A tryptophan, set in a helix beside phenylalanines and a tyrosine, marks the binding site on this target, a DUF4375 domain-containing protein from Paenibacillus. An 84-residue minibinder meets it with two helices and the loop between them. All structures and binding effects here come from computation, not experiment.

Target sequence: MLTKIKEEELMYDNIAWICIMPFILKIQGKSMETKFDLYWKLNDGQRGLYMFYSYHNHTKSIFEFFWFAFYFMSEVRSWIGLKNGMSFFNEPEIINIYEELETLIESKYKSVDGTWLKASPSDIEKDKELFVSVNKLYIRYNTQVPHTIKEMNSYIRNHKEEFIEFE

Starting binder sequence: QKLTFDELFQAIEFLLDNDVGYNFNFVFFFNSDSSEESEKRILDSFLDFLEFRYDRSKERGNMTPEQEQAYELMFDAIEAYLRR

Co-folded model of the target and the binder:
Amino acid sequence: MLTKIKEEELMYDNIAWICIMPFILKIQGKSMETKFDLYWKLNDGQRGLYMFYSYHNHTKSIFEFFWFAFYFMSEVRSWIGLKNGMSFFNEPEIINIYEELETLIESKYKSVDGTWLKASPSDIEKDKELFVSVNKLYIRYNTQVPHTIKEMNSYIRNHKEEFIEFE
Amino acid sequence: QKLTFDELFQAIEFLLDNDVGYNFNFVFFFNSDSSEESEKRILDSFLDFLEFRYDRSKERGNMTPEQEQAYELMFDAIEAYLRR
């Protein structure tokens, strides 16, 4: 499955999003089984884009950055998919950020017996120490993301047959 | 009246898309347990997130009466599911 684009779109700064957006939109509101089935029809690069944007699109605030990370780790067990996707693109800097965020969230919300405590977006308003730690990571994340996107764009442009079909 | 998990989650995704203006989507990386317990945990976690969004939207004055009603109906539907 490839994304159809116009030739001019190949050089757009958001080509990585353009390549995966049709698949994300196609499964919005579908069952978990349907989402899973589509995901496994994607190739490794497309899966990396899918995981990256599935999280990144929910980082427009520090509250979303924090809570969706907790959610990906605890409820849907999808945090590893982010790291695997960035490993595919050879992006160790954002993987380090993901791992530090994971360590932080596990230290606050994962009990010694492996069960998860419940997190609320408002927890970072109530816990100053947590806010400071999350905010440091959020700043690093926002600084790093443009570089990671540039690298994914470069990969796509050098491996067009894996992502795109020209109109 | 009795919504499946998928129908309820679909409704959550549409509600959030109208509120945040972006497609909300998740994927399981592993074959996850689709037990009723797992589904209830997911919905319970989203109840907290939806309450946060509701409070923020009301605080900013960005909520139409239709959006307010949609959130309130969603809270009721999730809570009914959790009691099953």

Every substitution is in the binder, and each variant is compared with the parent, the best design so far.

Gln10His/Ser45Asn changes a glutamine in the first helix, resting against target Gly29, and a serine in the second, hydrogen-bonded to target Glu75. Under this pair, predicted affinity holds about steady, and the parent stays. Histidine still meets Gly29 and asparagine still bonds to Glu75, so both seem adequate stand-ins.

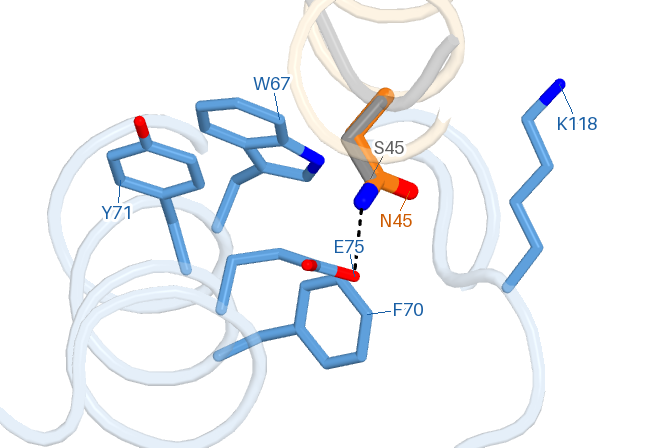
Ser45Asn near target Tyr71 and Glu75, with the old side chain gray, the new one orange and target residues blue. Each close-up shows one of several predicted models, with close polar atoms joined by dashes; a bond that most other predictions lack is treated as absent in the text.

Ser45Asn/Phe52Lys repeats the serine substitution and replaces a second-helix ring lying against target Phe63, Pro121 and Ser122. Following it, the modelled complex is far less stable, with no reliable placement of the binder. Since Asn45 was tolerated before, suspicion falls on lysine, a flexible, charged substitute for a flat hydrophobic surface.

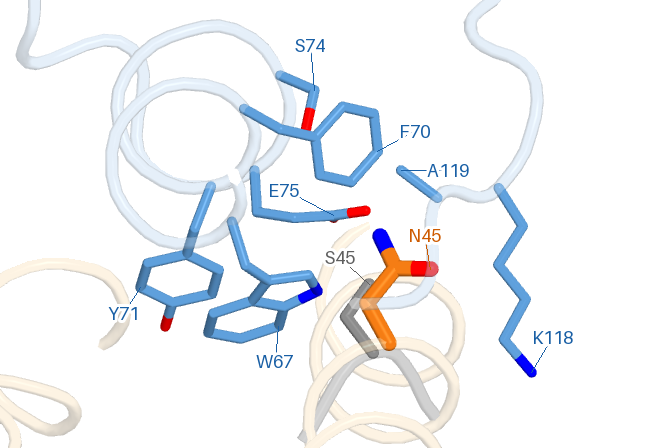
Ser45Asn, overlaid on the parent's pose, near target Tyr71, Ser74 and Glu75.

Phe24Tyr/Phe52Trp alters that same ring and a loop phenylalanine touching target His58 and Phe68. For this variant, the interface is predicted to bind better, and it becomes the parent. Tyr24 only grazes target Leu25, Gln28 and Asn57, while Trp52 keeps all the old partners. The broader ring may cover them better, though neither substitution is tested alone.

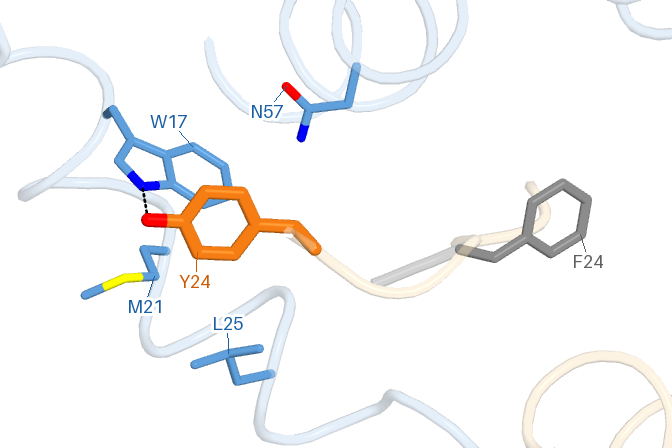
Phe24Tyr near target Trp17, Leu25 and Asn57, with the old binder overlaid on the new pose.

Glu13Val/Tyr24Phe reverses the loop change and removes a first-helix glutamate that bonds to the target's Gly29 backbone and forms a salt bridge with its Lys35. This leaves the binder's predicted hold about as it was, and the parent stays. Val13 loses both polar links, while Phe24 regains target His58 and Phe68. Either the effects cancel or both are small.

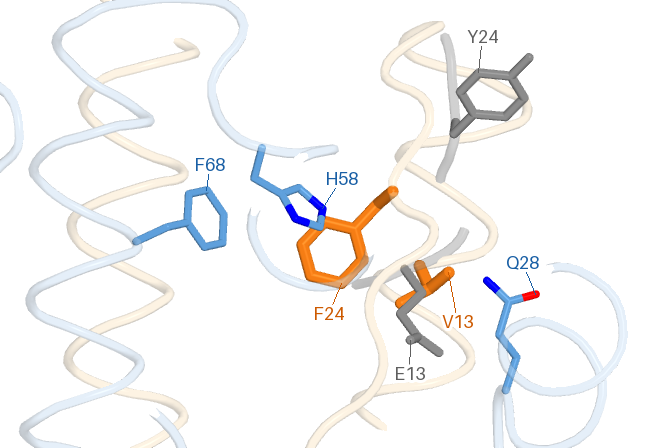
Tyr24Phe and Glu13Val with target Gln28, His58 and Phe68, the old binder overlaid on the new pose.

Phe9Tyr/Glu13Asp shortens that glutamate and adds a hydroxyl to a first-helix ring resting on target Met32. Under these substitutions, predicted affinity goes down. Asp13 keeps both polar links, but Tyr9 only brushes Met32, suggesting that a hydroxyl suits this greasy contact poorly.

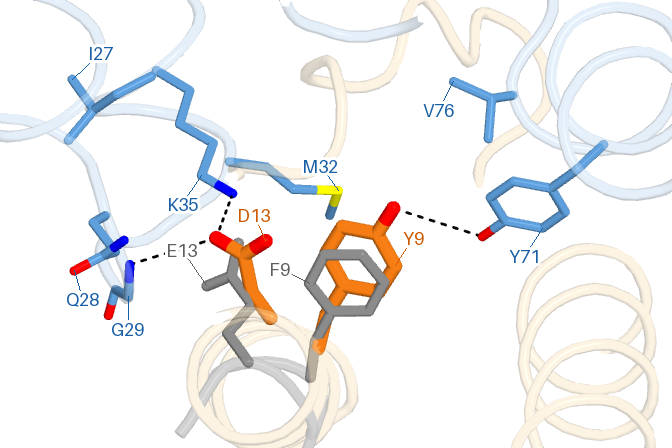
Glu13Asp and Phe9Tyr near target Gly29, Met32 and Lys35.

Gln10Trp/Arg56Ile replaces the glutamine beside target Gly29 and Lys30, and a second-helix arginine that touches target Phe63 and pairs with Glu125. Following the change, the computed complex is much less stable. Trp10 retains only Gly29, and Ile56 finds no lasting partner. The lost salt bridge is a plausible cause, though tryptophan's bulk may contribute.

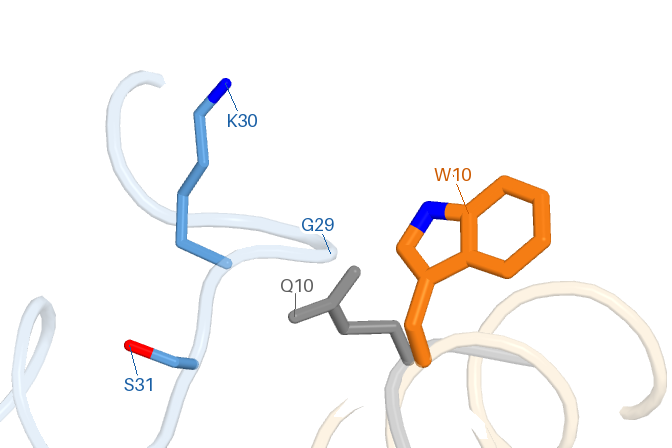
Gln10Trp beside target Gly29, Lys30 and Ser31.

Asn25Leu/Ile42His/Phe49Ile changes a loop residue skimming target Gln28 and two second-helix residues, one against target Glu75 and the other against Trp67, Phe68 and Pro121. For this variant, the modelled interface binds worse. Leu25 reaches target His58, His42 bonds to Tyr71, and Ile49 keeps its neighbours, but binder Phe46 loses target Trp67. A branched side chain at 49 may support this aromatic cluster less well than a ring.

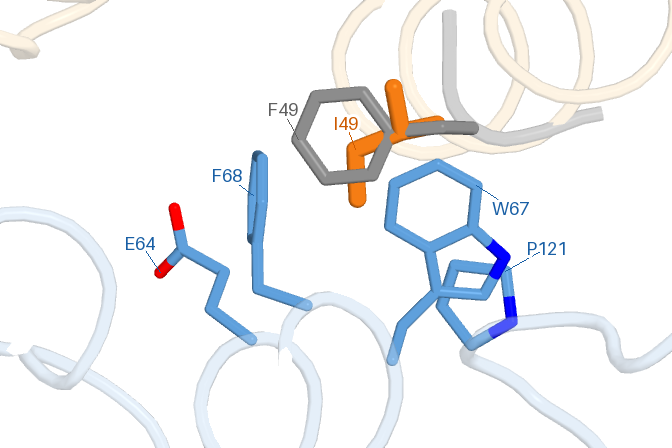
Phe49Ile among target Trp67, Phe68 and Pro121.

Glu13Arg/Phe46Val/Phe49Ile reverses the charge facing target Lys35 and removes both second-helix rings that lie against target Trp67. It leaves the predicted hold far looser, with no dependable bound arrangement. Shrinking both rings probably hollows out the interface, and arginine may also repel the lysine.

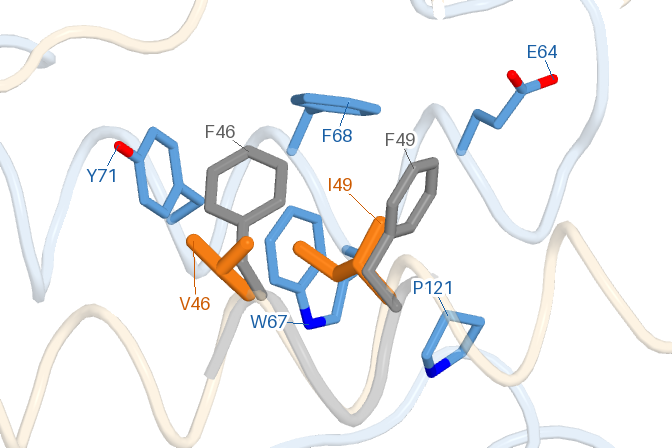
Phe49Ile and Phe46Val, overlaid on the parent's pose, near target Trp67, Phe68 and Tyr71.

Glu13Asp/Tyr24Phe/Phe28Ala combines two familiar substitutions with removal of a loop ring that lightly touches target Met32, Lys35, Tyr50 and Tyr71. Under this combination, predicted affinity holds roughly steady, and the parent stays. Asp13 preserves the polar links, Phe24 returns to target His58 and Phe68, and Ala28 makes only faint contact. Aspartate's tolerance here points toward Phe9Tyr as the earlier liability.

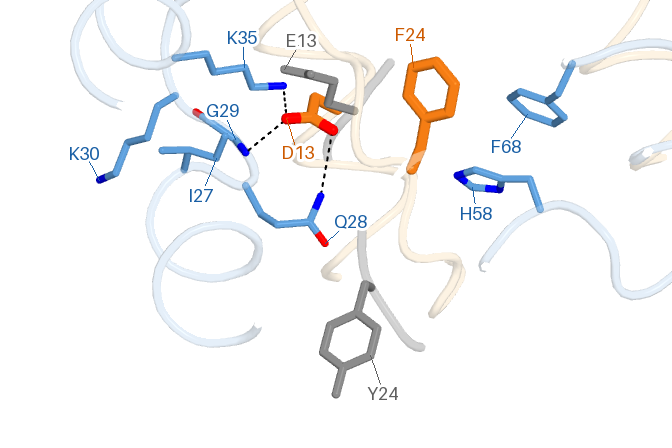
Tyr24Phe and Glu13Asp near target Lys35, His58 and Phe68, with the old binder overlaid on the new pose.

Phe30Ile/Phe49Tyr changes a loop ring against target Phe36, Tyr39 and Trp40, and the helix ring against target Trp67, Phe68 and Pro121. Following these substitutions, the predicted complex is more stable, and both are carried forward. Ile30 merely grazes target Val76 and Arg77. Tyr49 keeps Trp67 and Phe68 and hydrogen-bonds to target Glu64. The gain may come from giving that acid a partner while preserving the ring.

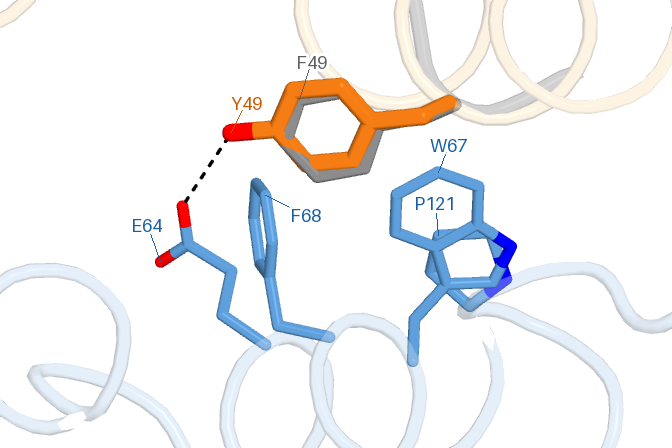
Phe49Tyr with target Glu64, Trp67 and Phe68.

Tyr22Trp/Ser45Trp/Arg56Asn replaces a loop tyrosine against target Lys60, the serine bonded to target Glu75, and the arginine paired with target Glu125. For this variant, the computed interface binds far worse. Trp45 touches a wide patch, including target Phe70, Trp116 and Lys118, but loses the hydrogen bond. Trp22 makes only glancing contact and Asn56 nothing steady. Extra surface apparently cannot repay the lost interactions.

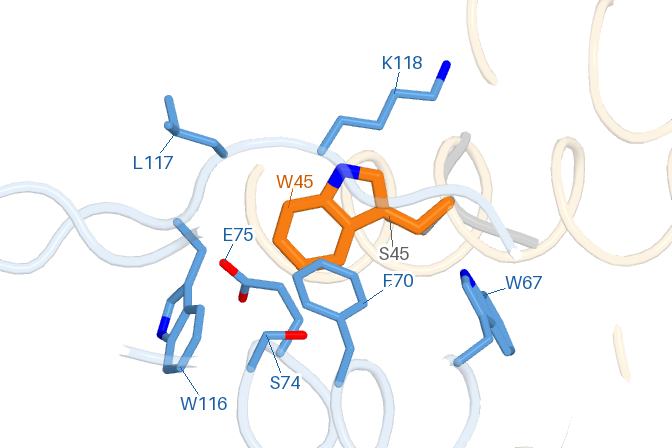
Ser45Trp among target Phe70, Glu75, Trp116 and Lys118.

Glu13Ile/Arg53Leu removes the salt bridges from the first helix to target Lys35 and from the second to target Glu64. This leaves the modelled hold much looser, and the binder's position becomes uncertain. Because the similar valine was tolerated at 13, losing Arg53 is the likelier cause.

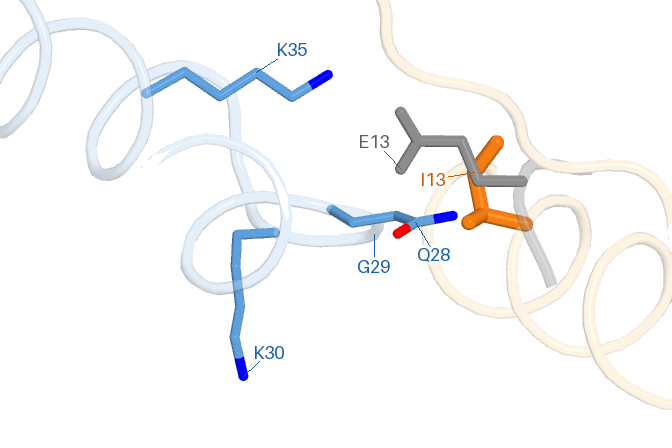
Glu13Ile near target Gly29 and Lys35.

Phe9Tyr/Phe29Leu/Tyr49Phe alters a ring now skimming target Tyr71, a loop ring against target Val76, and the tyrosine bonded to target Glu64. Under this trio, predicted affinity goes down. Tyr9 remains marginal, Leu29 loses its contact, and Phe49 keeps its packing without the hydrogen bond. This fits a useful hydroxyl at 49 but does not isolate it.

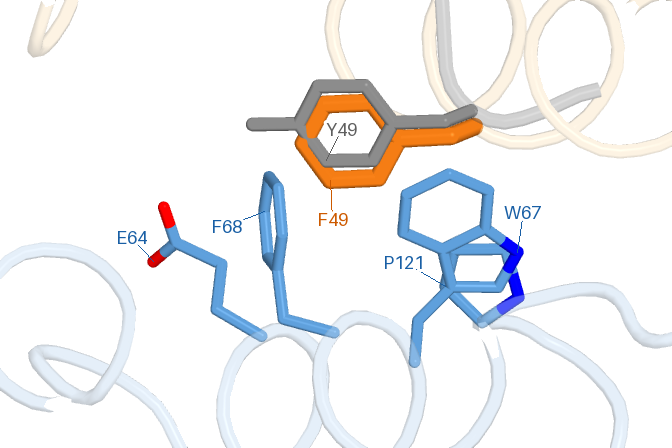
Tyr49Phe with target Glu64, Trp67 and Phe68.

Asp6Glu/Tyr24Phe/Phe29Glu changes a first-helix acid beside target Ser31, the loop tyrosine now against target His58 and Phe68, and the ring on target Val76. Following it, the modelled complex is less stable. Glu6 adds a bond to the target's Met32 backbone and Phe24 keeps its partners, but Glu29 gives up Val76 and only brushes target Arg77. Losing that ring is again a plausible cost.

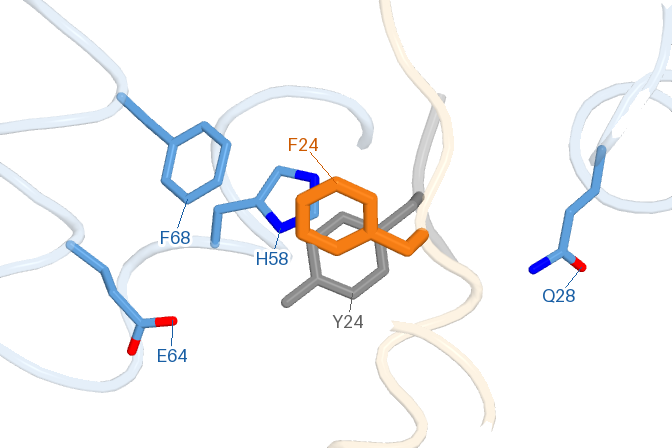
Tyr24Phe near target His58 and Phe68.

Phe14Asn/Asn25Ser/Ser34Arg replaces a first-helix ring against target Gly29, a loop asparagine touching target Ile24 and bonded to Ser54, and a loop serine with no regular partner. For this variant, the interface is predicted to bind better, and it becomes the parent. Arg34 reaches target Met32 and binder Gln10 bonds to the target's Gly29 backbone, while Asn14 and Ser25 touch little. With several contacts also lost, the gain has no clear explanation.

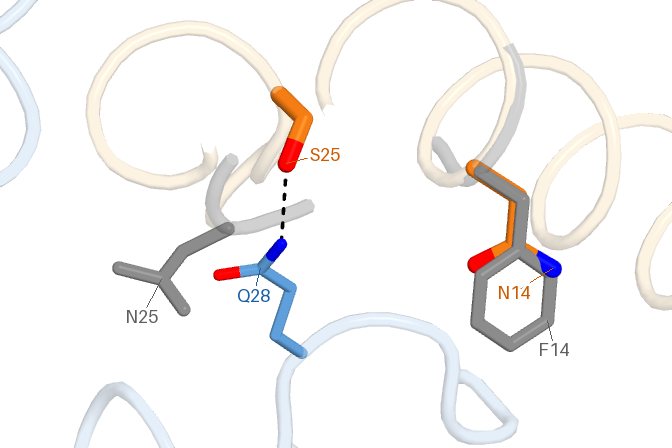
Asn25Ser and Phe14Asn with target Gln28, the old binder overlaid on the new pose.

Glu13Lys/Phe26Ala/Ile42Arg changes the acid paired with target Lys35, a loop ring against target Ile24, Ser54 and His58, and the isoleucine against target Tyr71 and Glu75. It leaves the predicted hold far looser. Arg42 stays in contact, but Lys13 trades its polar links for a touch on target Gln28, and Ala26 loses its partners. Charge reversal and the missing ring could both contribute.

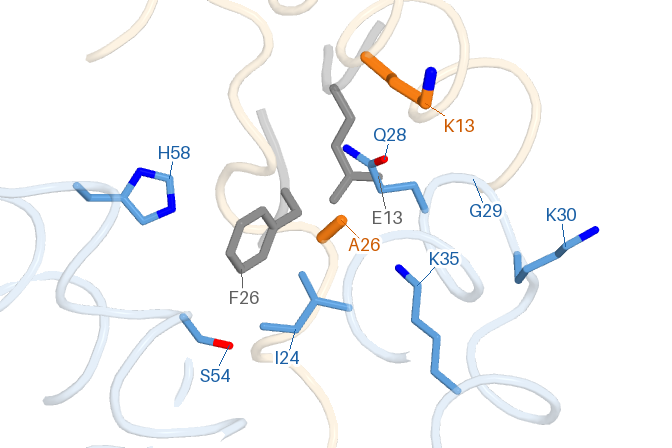
Phe26Ala and Glu13Lys near target Ile24, Lys35, Ser54 and His58.

The best design overall carries Phe14Asn/Phe24Tyr/Asn25Ser/Phe30Ile/Ser34Arg/Phe49Tyr/Phe52Trp. It is predicted to bind far better than the starting binder, with a confidently modelled interface.

Final binder sequence: QKLTFDELFQAIENLLDNDVGYNYSFVFFINSDRSEESEKRILDSFLDYLEWRYDRSKERGNMTPEQEQAYELMFDAIEAYLRR

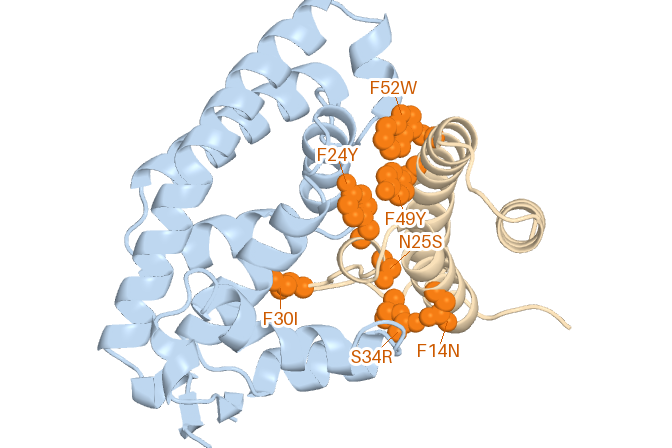
The final complex, with the target pale blue, the binder pale orange and the substituted side chains as orange spheres.

The predictions favor an aromatic face on the binder's second helix: Phe46 against target Trp67 and Tyr71, Tyr49 against target Trp67 and Phe68 with its hydroxyl on Glu64, and Trp52 against target Phe63 and Pro121. Around it they favor a small hydrogen-bonding residue at 45 for target Glu75 and arginine at 53 for target Glu64. Binder Arg41 pairs with target Glu75, and Asp44 and Asp48 with target Lys118, though these three go untested. Arg56 seems worth keeping, although its salt bridge is absent from the final model.

Elsewhere in the binder, the predictions favor phenylalanine at 9, 26 and 29, while 24 accepts phenylalanine or tyrosine, and 13 accepts either acid or even valine. They disfavor shrinking the central rings, positive charge at 13 or 52, and trading polar partners for bulk. Since every variant combines substitutions, each of these preferences remains an inference.